# Shaping a minibinder for a DUF86 protein

The target, a DUF86 domain-containing protein: MQRKLLKYILDIESVIEEIESIKKKTQNDFNLFSEDIIFQRAVERDLEIIGEAIRKMIEINPEIQITASKNIIGLRNIISHAYDSVEPEMLWGIIQKNIPVLADEIRKLKAG

The starting minibinder, 68 residues long: ESPLKQIVDKAKANGLSLDEAFALGKDYEDEFVARVKSRDPGVSEEELQEIRDGFNVFYDPLEDMYNQ

Folding the sequences together gives this model.
């Protein structure tokens, strides 16, 4: 595996751990997440890091299959064009549905 | 209050179907894209399509919220 590719994989893993910590701190409760802009801003930043890392990985190896790449890259672009915070429902949806799938895919890429 | 919640609340209050709620969500997407174009006329069609693709994260939770 190329060293740059491994680096992006490790970056994504680290950021996913941060997202899982946020889920735990909010008791996996959308209402607690939606009431605290600090958690929302942290997830926005985390998704920007993940989206850029995925884009770089695809540049290195266009054959990489990441199921959620369009959703995560798309949300990163929405975040970059928003003057206000992104909808907490968008952030919540991606960290509940797409991030667990990404974590599994990244684990498999690291092993293989 | 988030626009997604406003769309759901408005749709429920007026007896709209889930499909009609999705149509309101599409109107929000179109307005967002129009604002991006207005602010950055040089934005590429590829970036606009990426933005539209990102709205799937908006639509995915919409059904669950509507059924609550």
């Amino acid at each position: 595996m190329q060293r740059k590719l491994l680096k992006y994989i490790l970056d994504i893993e680290s950021v996913i751990e941060e997202i899982e910590s946020i889920k735990k701190k909010t008791q996996n409760d959308f209402n607690l997440f939606s009431e605290d802009i600090i958690f929302q801003r942290a997830v926005e930043r985390d998704l920007e890091i993940i989206g850029e890392a995925i884009r770089k990985m695809i540049e290195i190896n266009p054959e990489i299959q990441i199921t959620a790449s369009k959703n995560i890259i798309g949300l990163r672009n929405i975040i970059s064009h928003a003057y206000d915070s992104v909808e907490p429902e968008m952030l919540w949806g991606i960290i509940q549905k797409n991030i667990p799938v990404l974590a599994d895919e990244i684990r498999k890429l690291k092993a293989g | 209050e988030s626009p997604l919640k406003q769309i759901v609340d408005k749709a429920k209050a007026n007896g709209l179907s889930l499909d009609e709620a999705f149509a309101l969500g599409k109107d929000y997407e179109d307005e967002f894209v129009a604002r991006v174009k207005s602010r950055d006329p040089g934005v590429s069609e590829e970036e606009l399509q990426e933005i539209r693709d990102g709205f799937n994260v908006f639509y995915d939770p919409l059904e669950d919220m509507y059924n609550q």

The site is mostly helical. It combines the target's nonpolar Ile78, Met90 and Ile94 with its charged Arg55, Lys70, Glu89 and Lys97. Target His81 leads into a loop carrying Ala82, Tyr83 and Glu87.

All structures and outcomes here are computed, not measured. Each variant is built on the best design so far and compared with it, and only improvements carry forward.

## Along the binder's third helix

True or false: would Ile51Lys impair recognition of the target?

Prediction: True, recognition would suffer. A nonpolar side chain in helix 3 becomes charged, but neither design can be placed reliably on the target, so contacts cannot explain the decline.

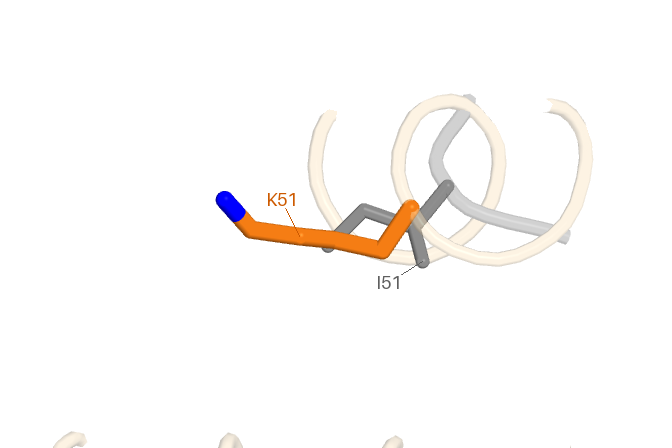
Ile51Lys, with the old binder laid onto the new pose: old side chain gray, new orange, and no target residue (otherwise blue) near enough to draw. Only one of the repeated predictions is pictured each time, with dashes for its possible hydrogen bonds; the discussion ignores those that don't recur across predictions.

Is Pro61Val likely to hurt the interaction?

Prediction: No, it should help greatly, and it is kept. The binder now takes a definite pose, with Val61 against target Glu89. Valine restores a backbone NH, which may help helix 3 settle in this particular sequence.

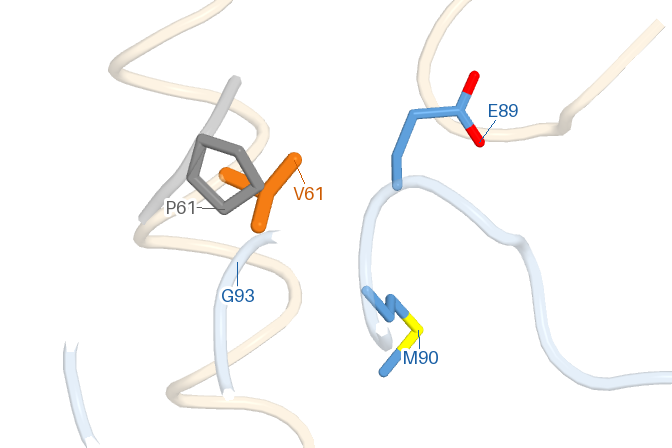
Pro61Val beside target Glu89, Met90 and Gly93.

Would Asn56Pro give a better binder?

Prediction: No, a worse one. Both residues only graze target Asn71, but binder Leu4 loses its backbone hydrogen bond to target Glu87, and binder Glu50 leaves target Ile73. Proline probably distorts helix 3, with effects across the interface.

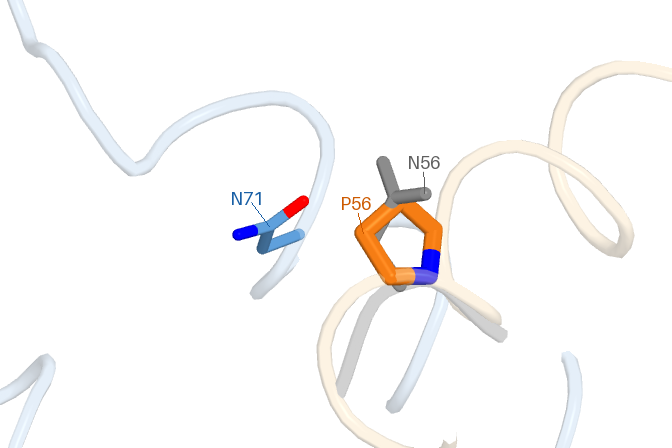
Asn56Pro beside target Asn71.

## Around target Glu87, Met90 and Lys97

Is Asp64Asn a downgrade from the best design so far?

Prediction: No, essentially a lateral move. Removing this helix 3 charge breaks a salt bridge to target Lys97, but binder Asp60 forms one instead, which may compensate.

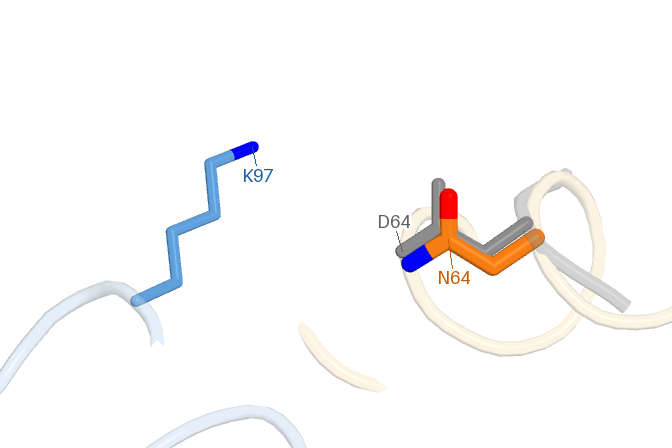
Asp64Asn with target Lys97.

Leu4Met would impair recognition. True?

Prediction: Not true; recognition holds steady. This helix 1 residue shifts its packing from target Glu87 to Glu89, while its backbone stays hydrogen-bonded to Glu87. Either nonpolar chain seems to fit.

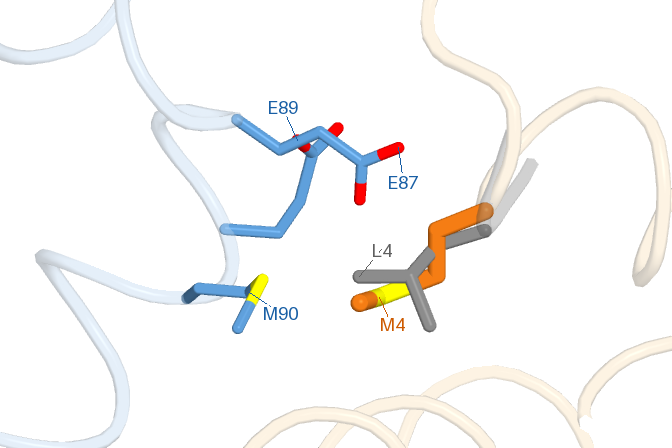
Leu4Met with target Glu87, Glu89 and Met90.

Should we expect Asp64Gln to hurt the interaction?

Prediction: No, it probably stays the same. The longer amide makes no lasting target contact, and binder Asp60 again takes over the salt bridge to target Lys97.

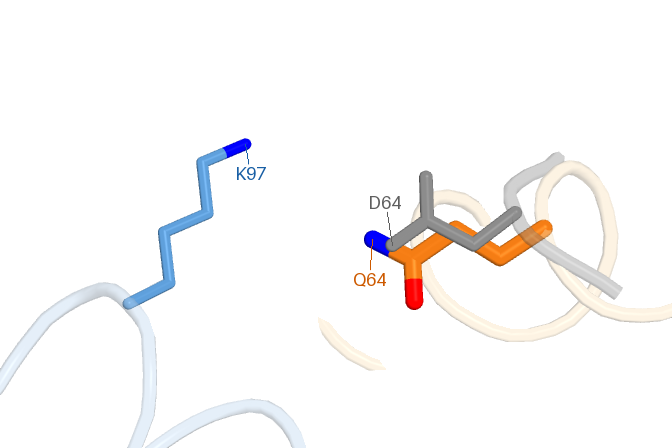
Asp64Gln with target Lys97.

Would choosing Val57Met improve the binder?

Prediction: No, it would make it worse. In helix 3, valine rests on target Asn71, Met90 and Ile94. Methionine gives up Met90 and adds target Ile72, Leu75 and Asn98. Meanwhile, binder Leu4 and Val61 reach Met90, and binder Asn56 hydrogen-bonds to Asn71. Despite these additions, the compact valine may simply fit better.

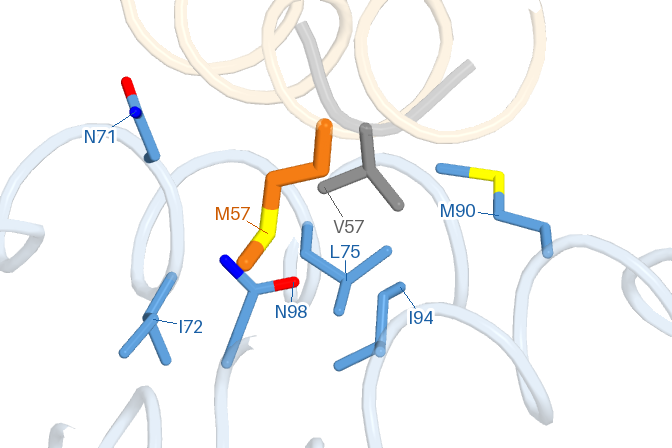
Val57Met among target Asn71, Ile72, Leu75, Met90, Ile94 and Asn98.

Should Pro3Lys count as a downgrade?

Prediction: No, an upgrade, and it carries forward. In helix 1, proline's packing against target Glu87 gives way to a backbone hydrogen bond from Lys3, while binder Leu4 loses its own. The new backbone NH, or a positive charge near the target's glutamates, could account for the gain.

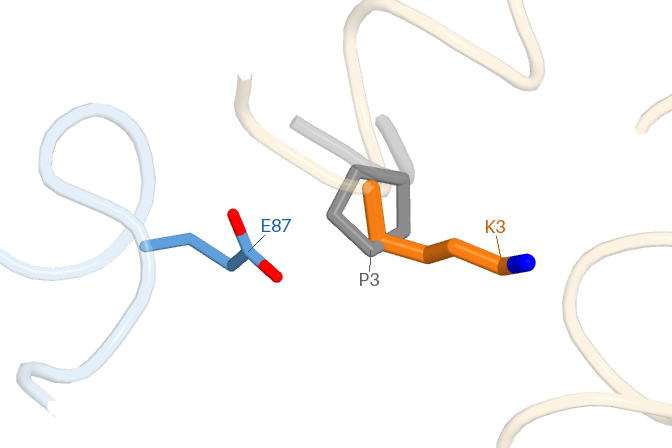
Pro3Lys beside target Glu87.

## Around target His81 and the interface edges

Is it true that Val36Asn would impair recognition?

Prediction: True, and severely. Valine in helix 2 lies against target His81. Asparagine scarcely reaches it, and binder Phe32 loses that contact too. A polar amide apparently disrupts the nonpolar surface supporting the histidine ring.

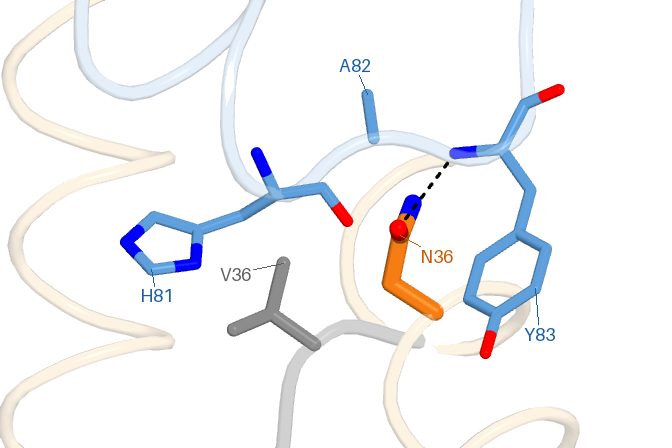
Val36Asn with target His81, Ala82 and Tyr83.

Is Lys5Thr likely to weaken the interaction?

Prediction: No, it should be much the same. Either helix 1 residue only brushes target Glu89, so this charge seems to contribute little. Binder Ser2 gains contact with target Glu87.

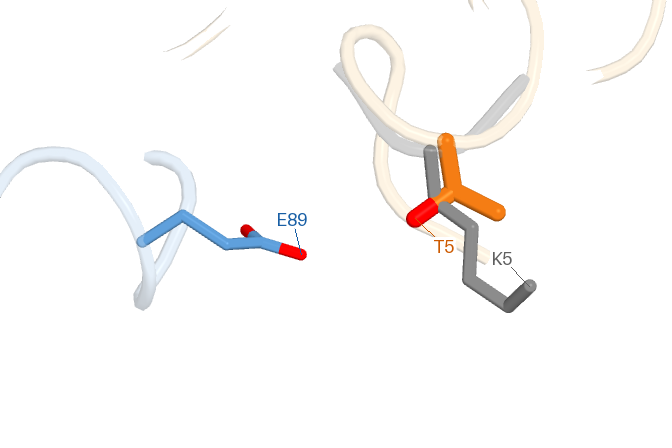
Lys5Thr beside target Glu89.

Would Asp40Asn yield a better binder?

Prediction: No, an equivalent one. This loop residue goes from no persistent contact to a glancing one with target His81. At target Glu87, binder Ser2 gains packing and Lys3 loses its backbone hydrogen bond, suggesting that bond is not essential.

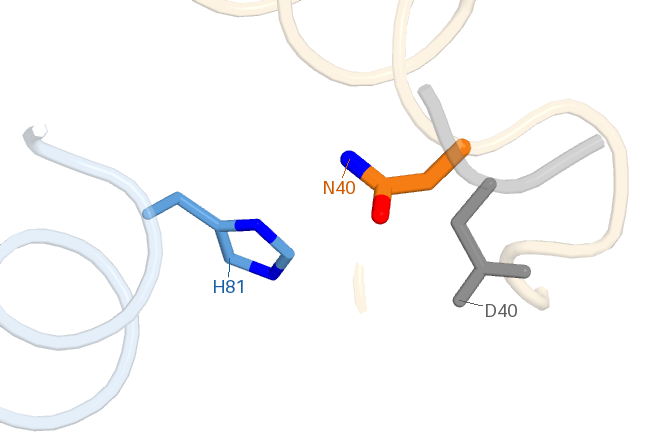
Asp40Asn near target His81.

Is Phe32His a step down from the best design so far?

Prediction: Yes, a downgrade. Phenylalanine in helix 2 covers target Ile78 and His81, whereas histidine just skims Ile78. The smaller, more polar ring seems a poor substitute, even with a new hydrogen bond from binder Tyr28 to target Glu87.

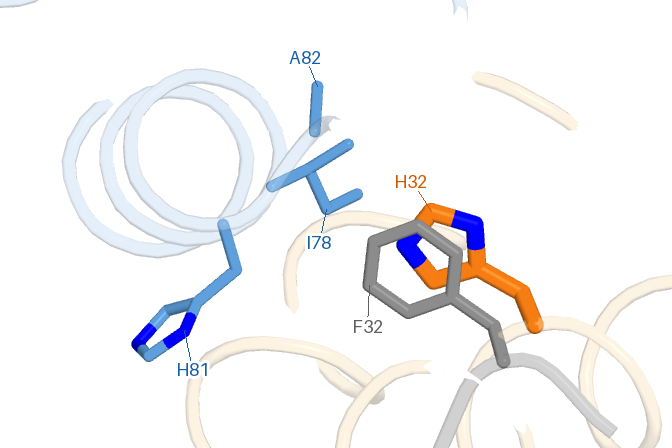
Phe32His with target Ile78, His81 and Ala82.

Asp53Asn would impair recognition. True?

Prediction: Not true; recognition stays level. Both helix 3 side chains lean on target Lys70, so the negative charge appears unnecessary. At target Glu87, packing by binder Ser2 again replaces the Lys3 hydrogen bond.

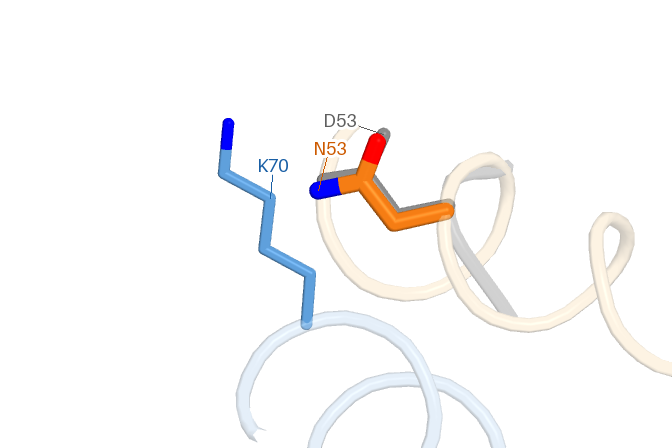
Asp53Asn beside target Lys70.

Is Phe32Arg likely to harm the interaction?

Prediction: Yes, it probably does. Arginine trades packing against target Ile78 and His81 for a salt bridge to target Glu87. Binder Ser2 and Tyr28 also engage that glutamate, while Lys3 loses its bond to it. These additions apparently cannot replace the aromatic packing.

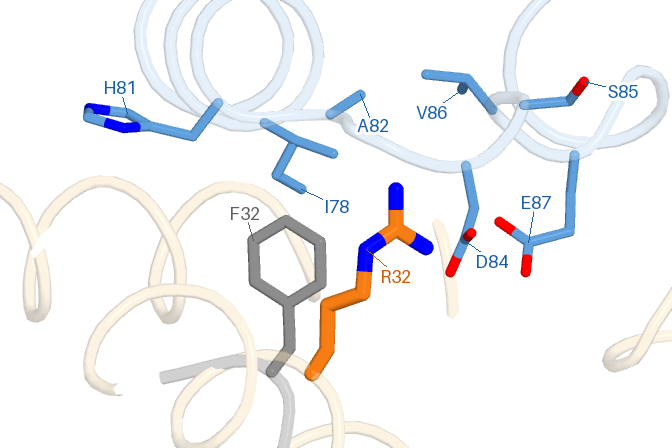
Phe32Arg with nearby target residues, including Ile78, His81 and Glu87.

## Across the target's helices and connecting loop

Would ordering Phe58Met get us a better binder?

Prediction: Yes, and it becomes the best design so far. Both helix 3 residues touch target Met90. Elsewhere, binder Tyr28 gains a hydrogen bond to target Glu87, and binder Phe32 reaches target Ala82. Flexible methionine may let helix 2 settle closer than the rigid ring does.

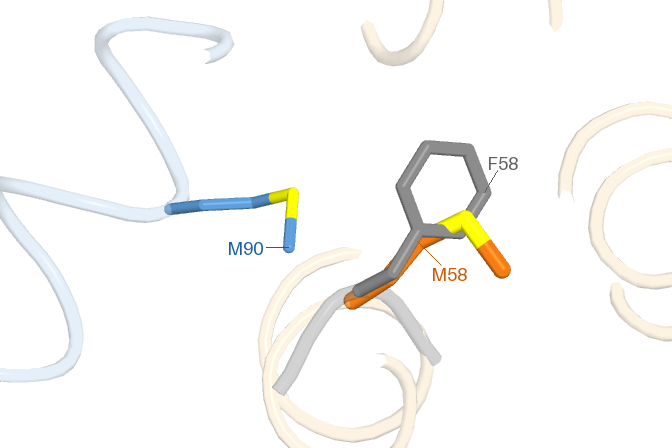
Phe58Met beside target Met90.

Is the reversion Val61Pro a downgrade?

Prediction: No, a sideways move, so valine stays. Proline keeps the contact with target Glu89. Binder Asp64 loses its salt bridge to target Lys97, while binder Ser2, Leu4 and Phe55 gain packing against target Pro88, Glu89 and Met90, respectively. Valine's earlier advantage seems to depend on the surrounding sequence.

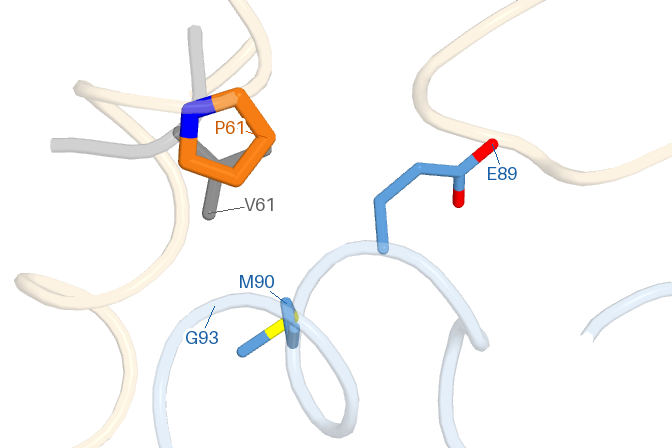
Val61Pro with target Glu89, Met90 and Gly93.

Is it true that Tyr28Val would impair recognition?

Prediction: No, recognition holds steady. Valine cannot make tyrosine's hydrogen bond from helix 2 to target Glu87 and finds no stable contact of its own. That bond appears dispensable.

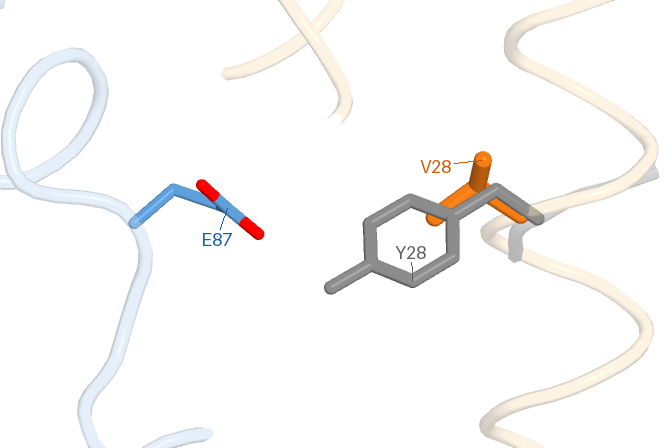
Tyr28Val near target Glu87.

Should we expect Asp53Gln to hurt the interaction?

Prediction: No, it probably changes little. Glutamine preserves the packing against target Lys70, again suggesting that a neutral amide is enough here.

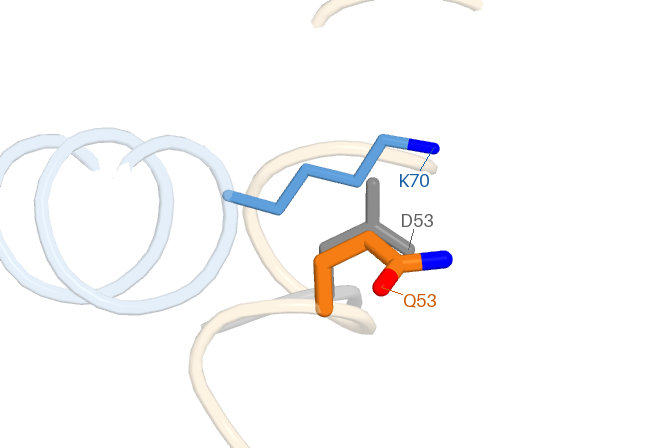
Asp53Gln beside target Lys70.

Would Leu4Tyr give a better binder?

Prediction: No, a worse one. Tyrosine keeps leucine's contact with target Glu87 and extends to target Met90. Binder Phe55 also meets Met90, but binder Met58 loses it. The bulky ring may be displacing a better-fitting partner.

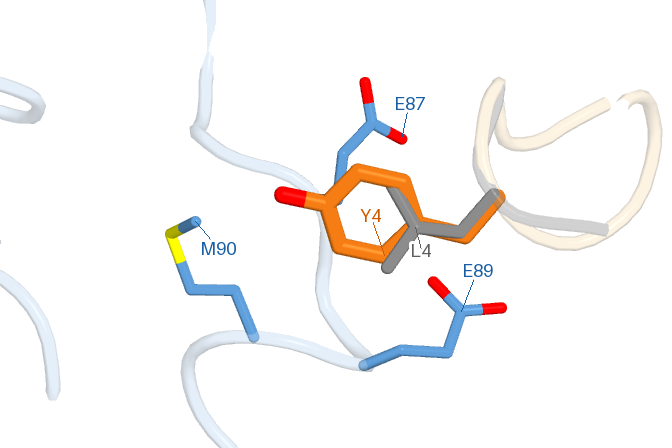
Leu4Tyr with target Glu87, Glu89 and Met90.

## The whole interface

The best design overall carries Pro3Lys/Phe58Met/Pro61Val: ESKLKQIVDKAKANGLSLDEAFALGKDYEDEFVARVKSRDPGVSEEELQEIRDGFNVMYDVLEDMYNQ

It is predicted to bind far better than the start, with a confidently modelled interface.

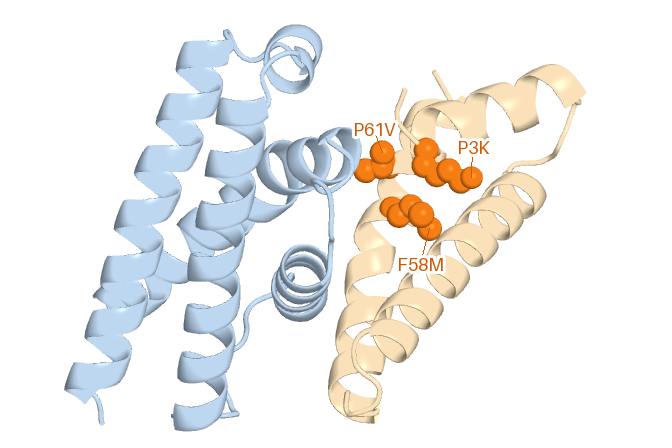
The final complex, with the target pale blue, the binder pale orange and the mutated side chains as orange spheres.

The predictions favor nonpolar packing in two areas. Around target Ile78 and His81, keep binder Phe32 and Val36, where every polar replacement tried does worse. Binder Ile51 and Phe55 also pack in this area. Around target Met90 and its neighboring glutamates, fit seems to matter more than bulk: the binder does best with compact valine at 57, flexible methionine at 58, and leucine or methionine at 4. Lysine is preferred to proline at 3. Valine at 61 helps the starting sequence greatly, though proline does about as well once Lys3 and Met58 are present.

Among the polar contacts, binder Glu47 bonds to target His81, and binder Glu50 to target Arg55 and Asn77, but no variant tests either position. Binder positions 5, 28, 40, 53 and 64 tolerate the mutations tried.

The predictions argue against lysine at binder position 51, proline at 56, methionine at 57 and tyrosine at 4. Above all, they favor keeping the nonpolar surface against target His81, even when a replacement offers a new salt bridge or hydrogen bond.